# Reading a nanobody's interface with glyoxal reductase

Our starting design is a nanobody that sits with all three CDR loops against glyoxal reductase from Bacteroides fragilis. Every structure and binding effect we discuss is computed rather than measured.

The target, possibly one domain of the protein: MPQLGVGTSTLKETAAECVKHAIGLGYRLVDAAQGYDNEAEVWYGIKESGIGRSEVFIISKVSPDAVRSGKVRESLDRTIEASGGTYVDLMLIHWPVARKVKGRWRIMEKYVDVGKIRAIGVSNFNPHHVDELLAYARIKPVVNQIKIHPYMEHQEVVGNTFAKGIQVQ

The starting nanobody: QVQLAETGGGLVQPGGARTLSCAASESDFDFLRMGWYRQAPGKPRELVAEIFYNGQSYYGDSLKGRFTISRDNAANTVNLQMNNLAPEDTALYYCNALVILGSYLLRYWGQGTQVTVSS

Predicted structure:
């Protein structure tokens, strides 16, 4: 059965209430990002919902600013602390940043090793960005998440045709 | 429609071993994650093990070292090798598979297969 995800890109001061409400409606995917400046509110909304942590799949993304500056460790620690200090299901590099990905990927791999991040991937990577990453990655990305086209198919189509190729993840 | 079929349950003596297997019916998905949960009578469901498409795996805290999860991505199957079984491992074991498509989470559960460890 499909479970809808809630995107948090435009949620600010009301993010906690929106996320809590969405979970009450059966949403089980929370798609967040550090660049949205609302992660603490998103996590609070999940906590207030009372749902078991394993029932929700939580995605966050490392911002280009953190990648460029090398502040990835600090950025990851903030997200994990906001989640109650346990783990995030999927952490993505939000955008490719030339020549900076390798070192930051190494840091993310360490967070997987210690169980603070369950899976790592990338977002908005072109094929050559993925090829470069695959040449040195110890832990392969599980996904390259790209923007959903506005004409992406609706609920009934999802139930019948979903996931041919998973290329848009 | 995707369906998960578990096999390998049954009665086992303490100290014994079992391999649980789960196959997804004809599926177009490369599942992001497959895994096993279990539920003993009167207890909440708990994670036993999970494994991502890239082979990264995780185990419930008390289960590490005795259980091993593996998957065959081409066959859409996941296996759980259970060694040195004890009565506390008696439970209904559920296969789970998950994929994310855009804004949708597609999560599938099997009917469960019973493992009973006699005391």
């Amino acid at each position: 059965m499909p479970q809808l995800g809630v995107g948090t890109s435009t949620l600010k001061e009301t993010a906690a209430e929106c996320v809590k409400h969405a979970i009450g409606l059966g949403y089980r995917l929370v798609d967040a990002a550090q660049g949205y400046d609302n992660e603490a509110e998103v996590w609070y909304g999940i906590k207030e919902s009372g749902i078991g942590r394993s029932e929700v799949f939580i995605i966050s993304k490392v911002s280009p600013d953190a990648v460029r500056s090398g502040k990835v460790r600090e950025s990851l620690d903030r997200t994990i602390e906001a989640s109650g200090g346990t783990y995030v299901d999927l952490m993505l590099i939000h955008w490719p940043v030339a020549r900076k990905v390798k070192g930051r990927w190494r840091i993310m791999e360490k967070y997987v090793d210690v169980g603070k991040i369950r899976a790592i991937g990338v977002s908005n990577f072109n094929p050559h960005h993925v090829d470069e990453l695959l040449a040195y990655a110890r832990i392969k990305p599980v996904v390259n998440q790209i923007k959903i086209h506005p004409y992406m198919e609706h609920q009934e189509v999802v139930g019948n045709t979903f996931a041919k190729g998973i290329q848009v993840q | 429609q995707v369906q998960l079929a578990e096999t390998g349950g049954g009665l086992v003596q303490p100290g014994g071993a079992r391999t649980l297997s789960c196959a997804a019916s004809e599926s177009d998905f490369d599942f992001l994650r497959m895994g096993w949960y279990r539920q003993a009578p009167g207890k909440p469901r708990e994670l036993v093990a999970e494994i991502f498409y890239n082979g990264q795996s995780y185990y419930g805290d008390s289960l590490k070292g005795r259980f091993t999860i593996s998957r065959d991505n081409a066959a859409n199957t996941v296996n759980l090798q259970m060694n040195n079984l004890a009565p506390e491992d008696t439970a209904l074991y559920y296969c789970n598979a998950l994929v994310i498509l855009g804004s949708y989470l597609l999560r599938y559960w099997g009917q469960g297969t019973q493992v009973t460890v006699s005391s």

Numbering runs sequentially along each chain, without an antibody scheme. The binder's Leu32 (CDR1), Phe52 (CDR2), Leu98 and Ile100 (CDR3) cover a hydrophobic surface formed by target Leu29, Phe57, Ala119 and Val142. Binder Glu50 and Tyr58 hold target Arg118, framework Arg45 pairs with target Glu55, and CDR3 runs along the target's N-terminal backbone.

## Design 1

Is complex formation favoured or disfavoured by Leu101Glu, Gly102Ser and Arg107Lys? Strongly disfavoured, the prediction says. In the starting CDR3, Leu101 rests on target Phe162, so a charge there may be costly. With no reliable pose for the variant, however, we cannot single out one change.

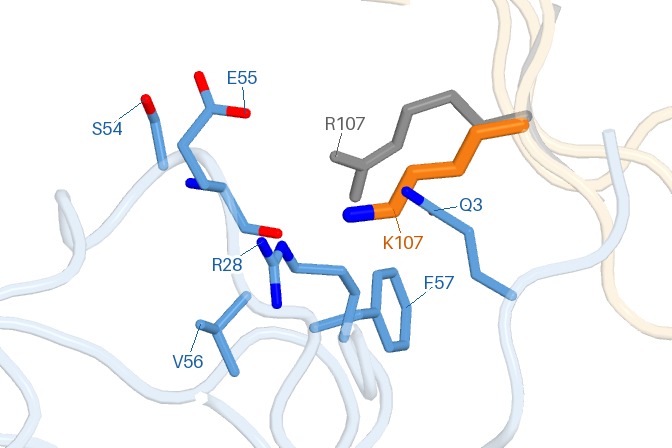
Arg107Lys laid onto the earlier pose near target Gln3 and Glu55, with the old side chain gray, the new orange and target residues blue. The close-ups each come from a single predicted structure, whose polar contacts are dashed; only those that persist from model to model count as bonds in the text.

## Design 2

Would Ser103Arg and Tyr104Gln strengthen the binder's grip? Yes, predicted binding strengthens, and this becomes the current lead. CDR3 gives up a backbone hydrogen bond to target Gly5 and packing on target Leu4. The new side chains only graze the target, but the pose shifts and binder Arg33 gains a salt bridge to target Asp89, which may explain the improvement.

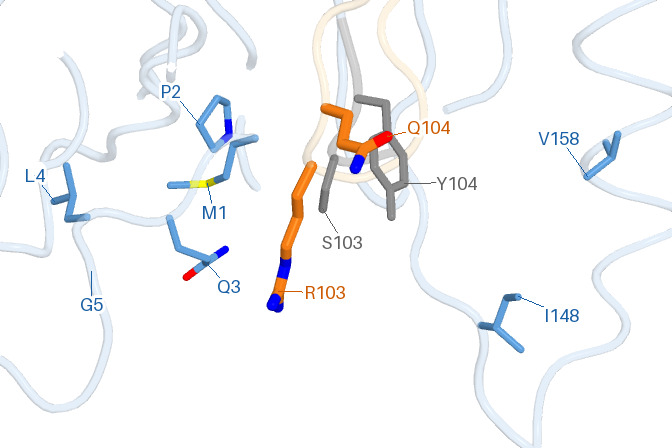
Ser103Arg and Tyr104Gln with target Gln3, Leu4 and Gly5.

## Design 3

Do Leu32Gly and Arg107Val make this a better binder? No, a far worse one by prediction, and its placement is uncertain. Leu32 lies against target Phe57, Val142 and Gln167, where glycine would plausibly leave a gap. Arg107's hydrogen bond to the target's Glu55 backbone is also at stake.

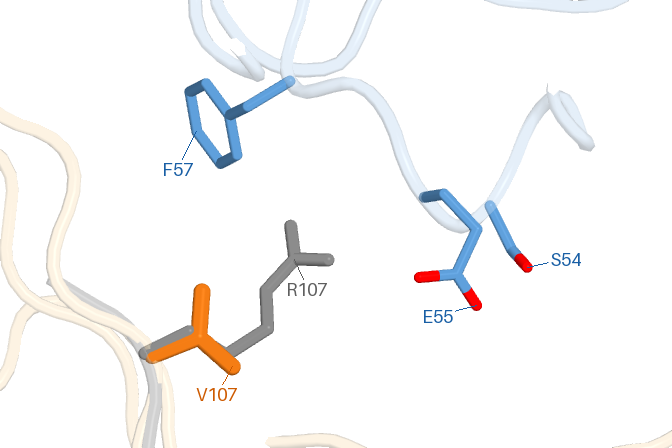
Arg107Val laid onto the earlier pose, with target Ser54, Glu55 and Phe57.

## Design 4

Is binding gained or reduced with Asp30Tyr, Tyr53Asn and Tyr58Val? Sharply reduced, as modelled. Tyr30 trades a hydrogen bond with target Gln167 for packing on target Lys140, position 53 leaves target Gly165 to Gln167, and Val58 hardly reaches target Arg118. The shifted binder also loses Leu32's hydrophobic packing, probably adding to the cost.

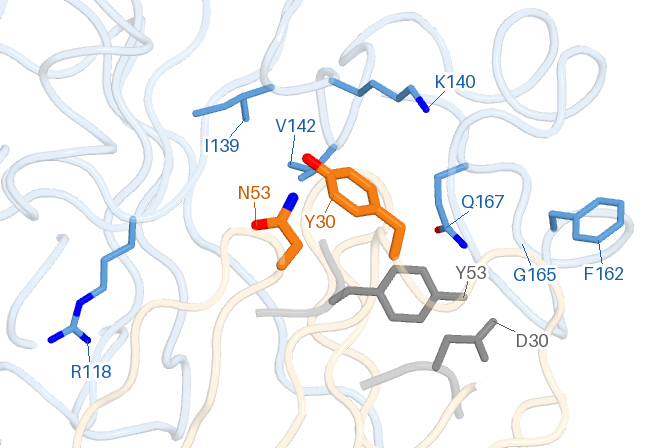
Tyr53Asn and Asp30Tyr with target Lys140, Val142 and Gln167.

## Design 5

Good or bad for binding: Phe31Val, Phe52Trp and Tyr53Phe? Bad, in the prediction. Trp52 keeps most of the old ring's partners but loses target Arg118, while Val31 and Phe53 find no lasting contact. Binder Leu32 and Arg33 come off target Phe57, and the bridge to target Asp89 breaks. Perhaps the larger ring displaces its neighbours.

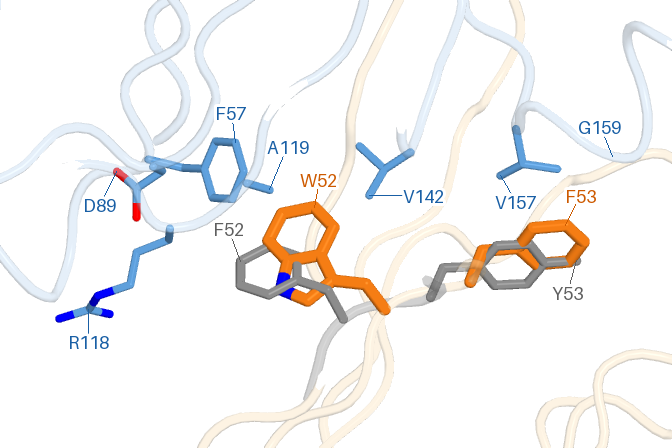
Phe52Trp and Tyr53Phe with target Phe57, Ala119 and Val142.

## Design 6

Do Leu32Lys, Tyr53Leu and Leu98Ile favour complex formation? They are predicted to disfavour it heavily, and no dependable pose emerges. Leu32 and Leu98 both lean on target Phe57 in the current lead. Burying lysine's charge there is a likely penalty, though the other changes may contribute.

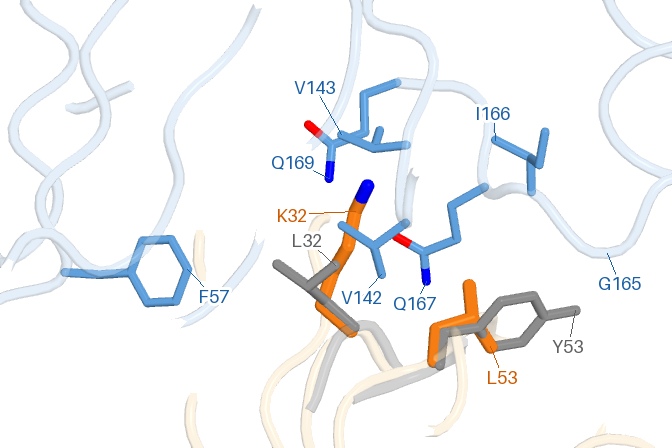
Leu32Lys and Tyr53Leu laid onto the earlier pose, with target Phe57, Val142 and Ile166.

## Design 7

Would Phe31Arg and Glu50Ser tighten the grip? No, the modelled grip is much weaker, with no trustworthy placement. Phe31 only brushes target Gln167, whereas Glu50 forms a salt bridge with target Arg118. Neutral serine cannot replace that charge pairing, which makes it a reasonable suspect.

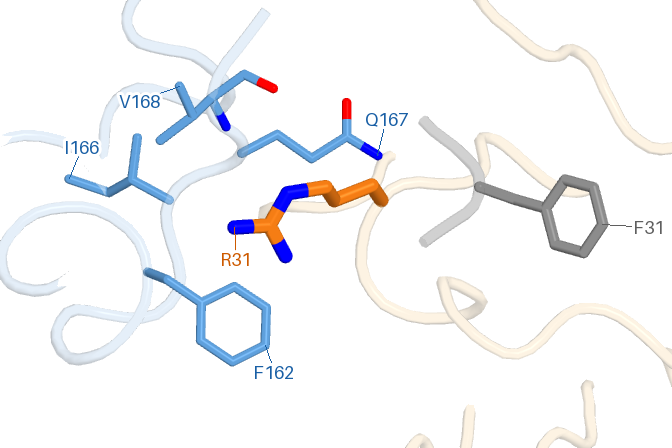
Phe31Arg laid onto the earlier pose, with target Phe162 and Gln167.

## Design 8

Do Phe29Val, Tyr53Asn and Ile100Leu make a better binder? Yes, by prediction, and all three carry forward. Position 53 swaps packing on target Gly165 to Gln167 for a hydrogen bond to the target's Val142 backbone, a natural role for a small amide. Position 29 stays uninvolved, and Leu100 touches more lightly than isoleucine does. The new bond may help, although Tyr53Asn also appears in design 4, so context matters.

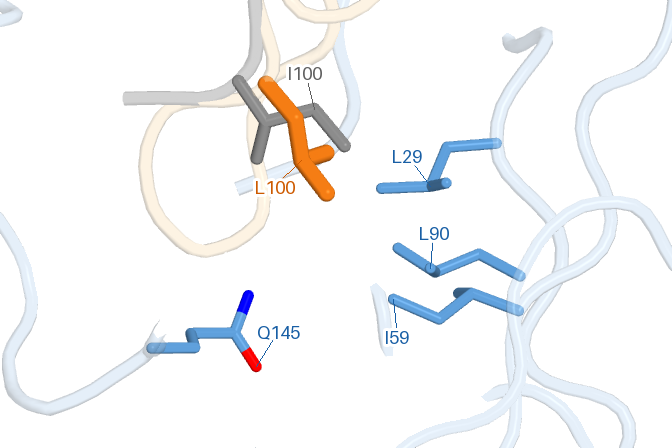
Ile100Leu with target Leu29, Ile59 and Leu90, the old binder laid onto the new pose.

## Design 9

Is binding gained or reduced with Tyr58Leu and Tyr108Arg? Predicted binding is greatly reduced, leaving the pose unresolved. Tyr108 has no regular target partner, but Tyr58 lies against target Arg118 and hydrogen-bonds to its backbone. Leucine offers neither ring nor hydroxyl, which may be the problem.

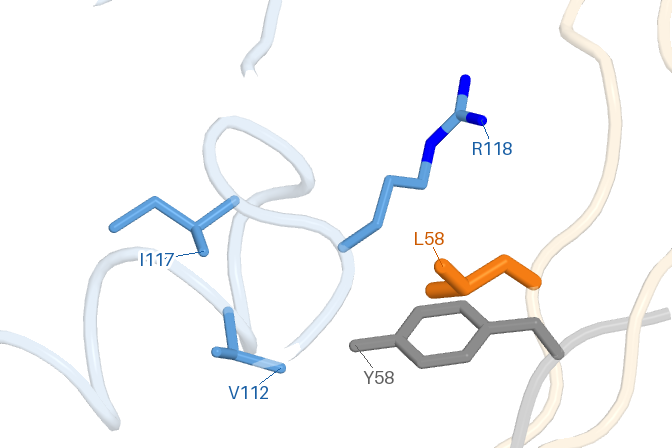
Tyr58Leu with target Val112, Ile117 and Arg118.

## Design 10

Good or bad for binding: Tyr58Phe, Gln104Leu and Arg107Gln? Neither, as computed, so the current lead stays. Phe58 still rests on target Arg118 without the hydrogen bond, position 104 remains peripheral, and Gln107 drops the bond to target Glu55. This suggests that the ring at 58 matters more than its hydroxyl.

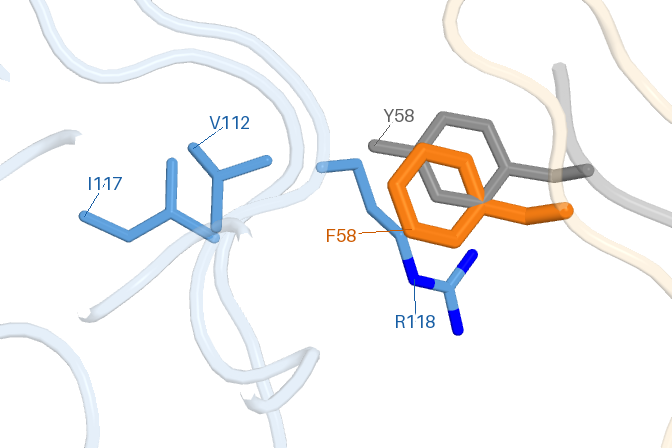
Tyr58Phe with target Val112, Ile117 and Arg118.

## Design 11

Is the complex favoured or disfavoured by Tyr58Met and Arg103Val? Strongly disfavoured, in the model. Met58 still meets target Arg118, yet binder Glu50 loses its salt bridge to that residue, and Val103 gives up packing on target Gln169. A flexible chain may support the target's arginine less well than a flat ring.

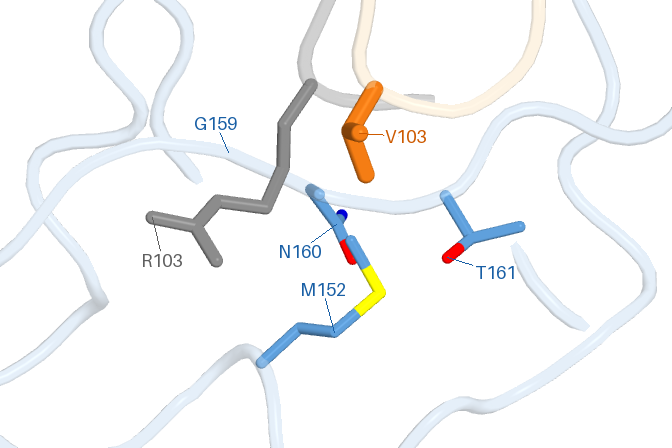
Arg103Val with target Met152 and Asn160, the old binder laid onto the new pose.

## Design 12

Would Arg33Ser, Asn54Tyr and Leu100Ile strengthen the grip? No, it is expected to weaken greatly, and no convincing pose appears. Arg33 and Leu100 make only glancing contacts in the current lead, while Asn54 hydrogen-bonds to the target's Lys140 backbone. Replacing that compact amide with a bulky ring could be responsible.

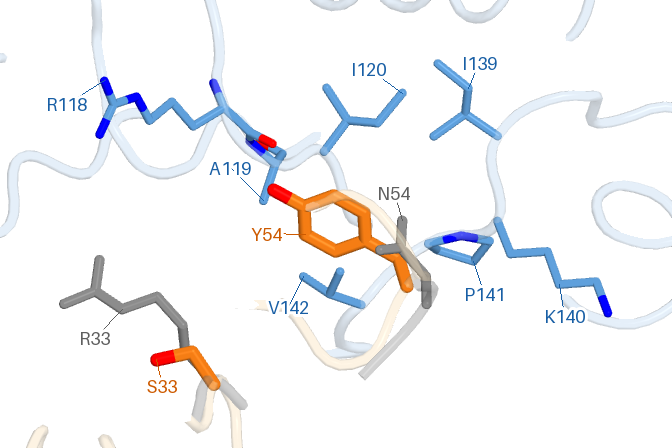
Asn54Tyr and Arg33Ser laid onto the earlier pose, with target Arg118, Lys140 and Val142.

## Design 13

Do Leu32Ile and Val99Tyr improve this binder? Yes, predicted binding improves, giving us a new current lead. Ile32 keeps target Val142 and exchanges target Phe57 for Val143, while position 99 has no stable contact before or after. Isoleucine's branching may suit this hydrophobic surface, but the contacts do not settle the cause.

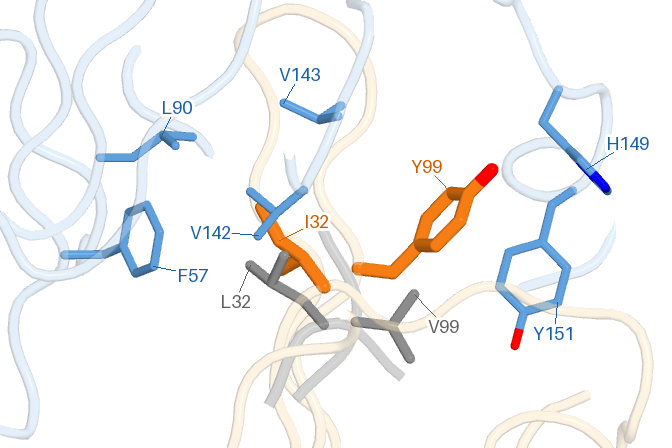
Leu32Ile and Val99Tyr with target Phe57, Val142 and Val143.

## Design 14

Is binding gained or reduced with Tyr58Arg and Leu106Phe? Reduced, by prediction. Arg58 loses the hydrogen bond and puts positive charge beside target Arg118, probably causing repulsion. Position 106 loses a faint contact with target Val157, and the salt bridges to target Asp89 and Glu55 disappear as the pose moves.

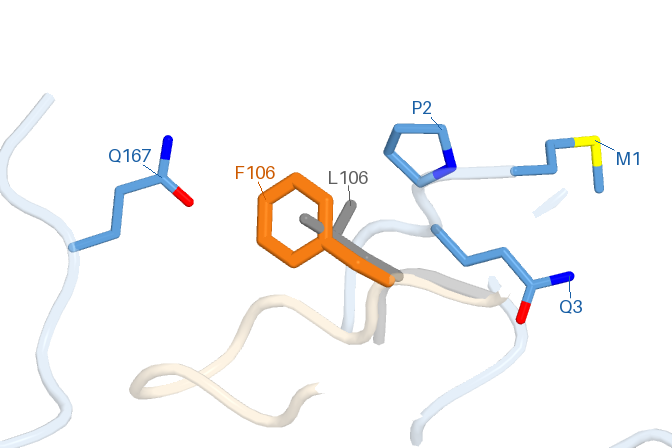
Leu106Phe with target Pro2 and Gln3, the old binder laid onto the new pose.

## Design 15

Good or bad for binding: Leu106Tyr and Arg107Thr? Good, as modelled, and both join the current lead. Neither new residue holds the target steadily, so Arg107's contacts with target Arg28 and Glu55 go. The benefit seems indirect: in the shifted pose, binder Arg33 and Tyr37 gain hydrogen bonds to target Ser54, and Leu100's backbone gains one to target Gln169.

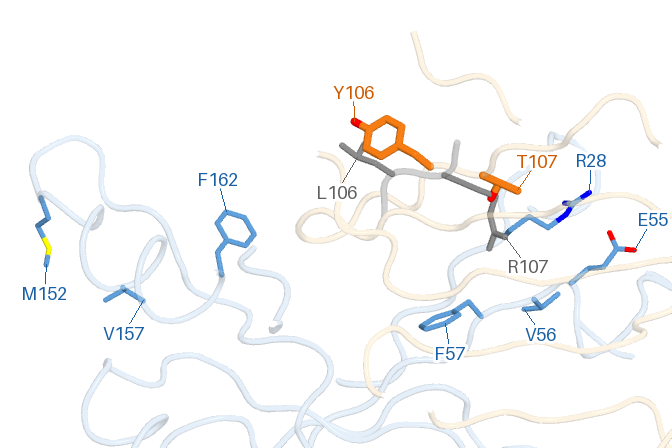
Arg107Thr and Leu106Tyr with target Arg28, Glu55 and Val157.

## Design 16

Is complex formation favoured by Phe31Thr, Asn54Tyr and Gln56Ser? No, it is computed to be far less favourable, and the binder sits differently. Positions 31 and 56 lose only light contacts. Tyr54 lies across target Lys140 to Val142 but lacks asparagine's bond to the backbone, suggesting that packing is a poor substitute here.

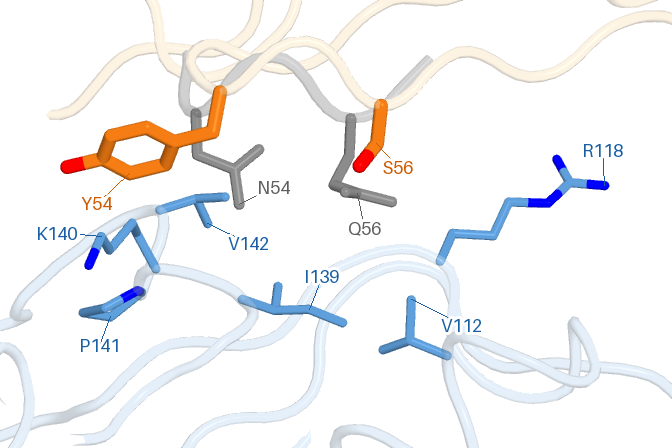
Asn54Tyr and Gln56Ser with target Lys140, Pro141 and Val142.

## Design 17

Would Asp30Tyr and Leu105Asn strengthen the grip? No, the predicted grip weakens. Position 30 moves from target Gln167 to Gly165. Asn105 keeps target Leu29 and gains a backbone bond to target Gly5, but leaves target Arg28 and Phe57. Lost hydrophobic cover may contribute, as may binder Arg33's broken links to target Ser54 and Asp89.

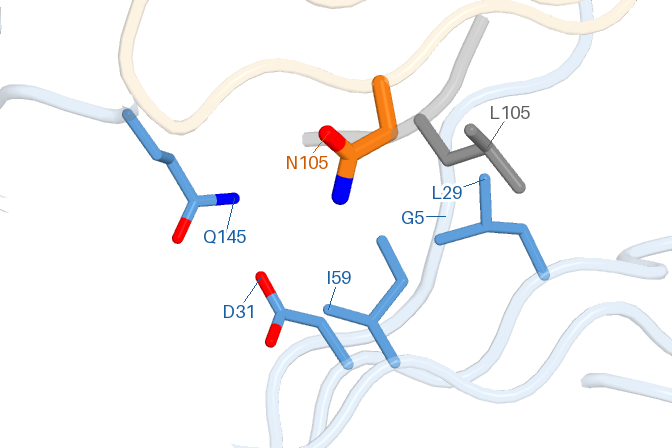
Leu105Asn with target Gly5 and Leu29, the old binder laid onto the new pose.

## What does this target want?

The best overall is design 15, predicted to bind far better than the start. It carries Phe29Val, Leu32Ile, Tyr53Asn, Val99Tyr, Ile100Leu, Ser103Arg, Tyr104Gln, Leu106Tyr and Arg107Thr.

Its sequence: QVQLAETGGGLVQPGGARTLSCAASESDVDFIRMGWYRQAPGKPRELVAEIFNNGQSYYGDSLKGRFTISRDNAANTVNLQMNNLAPEDTALYYCNALYLLGRQLYTYWGQGTQVTVSS

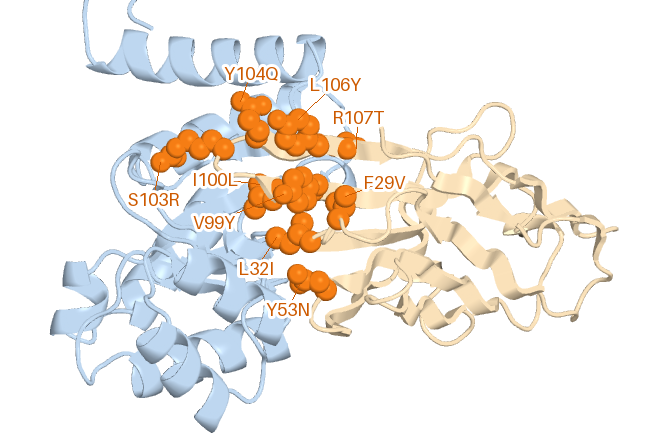
The final complex, with the target pale blue, the binder pale orange and side chains that differ from the start as orange spheres.

Because changes always come in groups, preferences at single positions are inferences. The predictions favour a hydrophobic centre, with binder Ile32, Phe52, Leu98, Leu100 and Leu105 covering target Leu29, Phe57 and Val142. In CDR2, they favour Glu50 and an aromatic ring at 58 around target Arg118, plus small amides at 53 and 54 that bond to the target's backbone. Around these, binder Arg33, Arg45 and Arg103 pair with target Asp89, Glu55 and Asp31, respectively.

On the binder, the predictions argue against glycine or lysine at 32, losing the acid at 50, larger rings at 52, tyrosine at 30 or 54, a nonaromatic residue at 58 and a polar one at 105. They also favour judging the whole pose, since residues with little target contact can accompany gains elsewhere in the interface.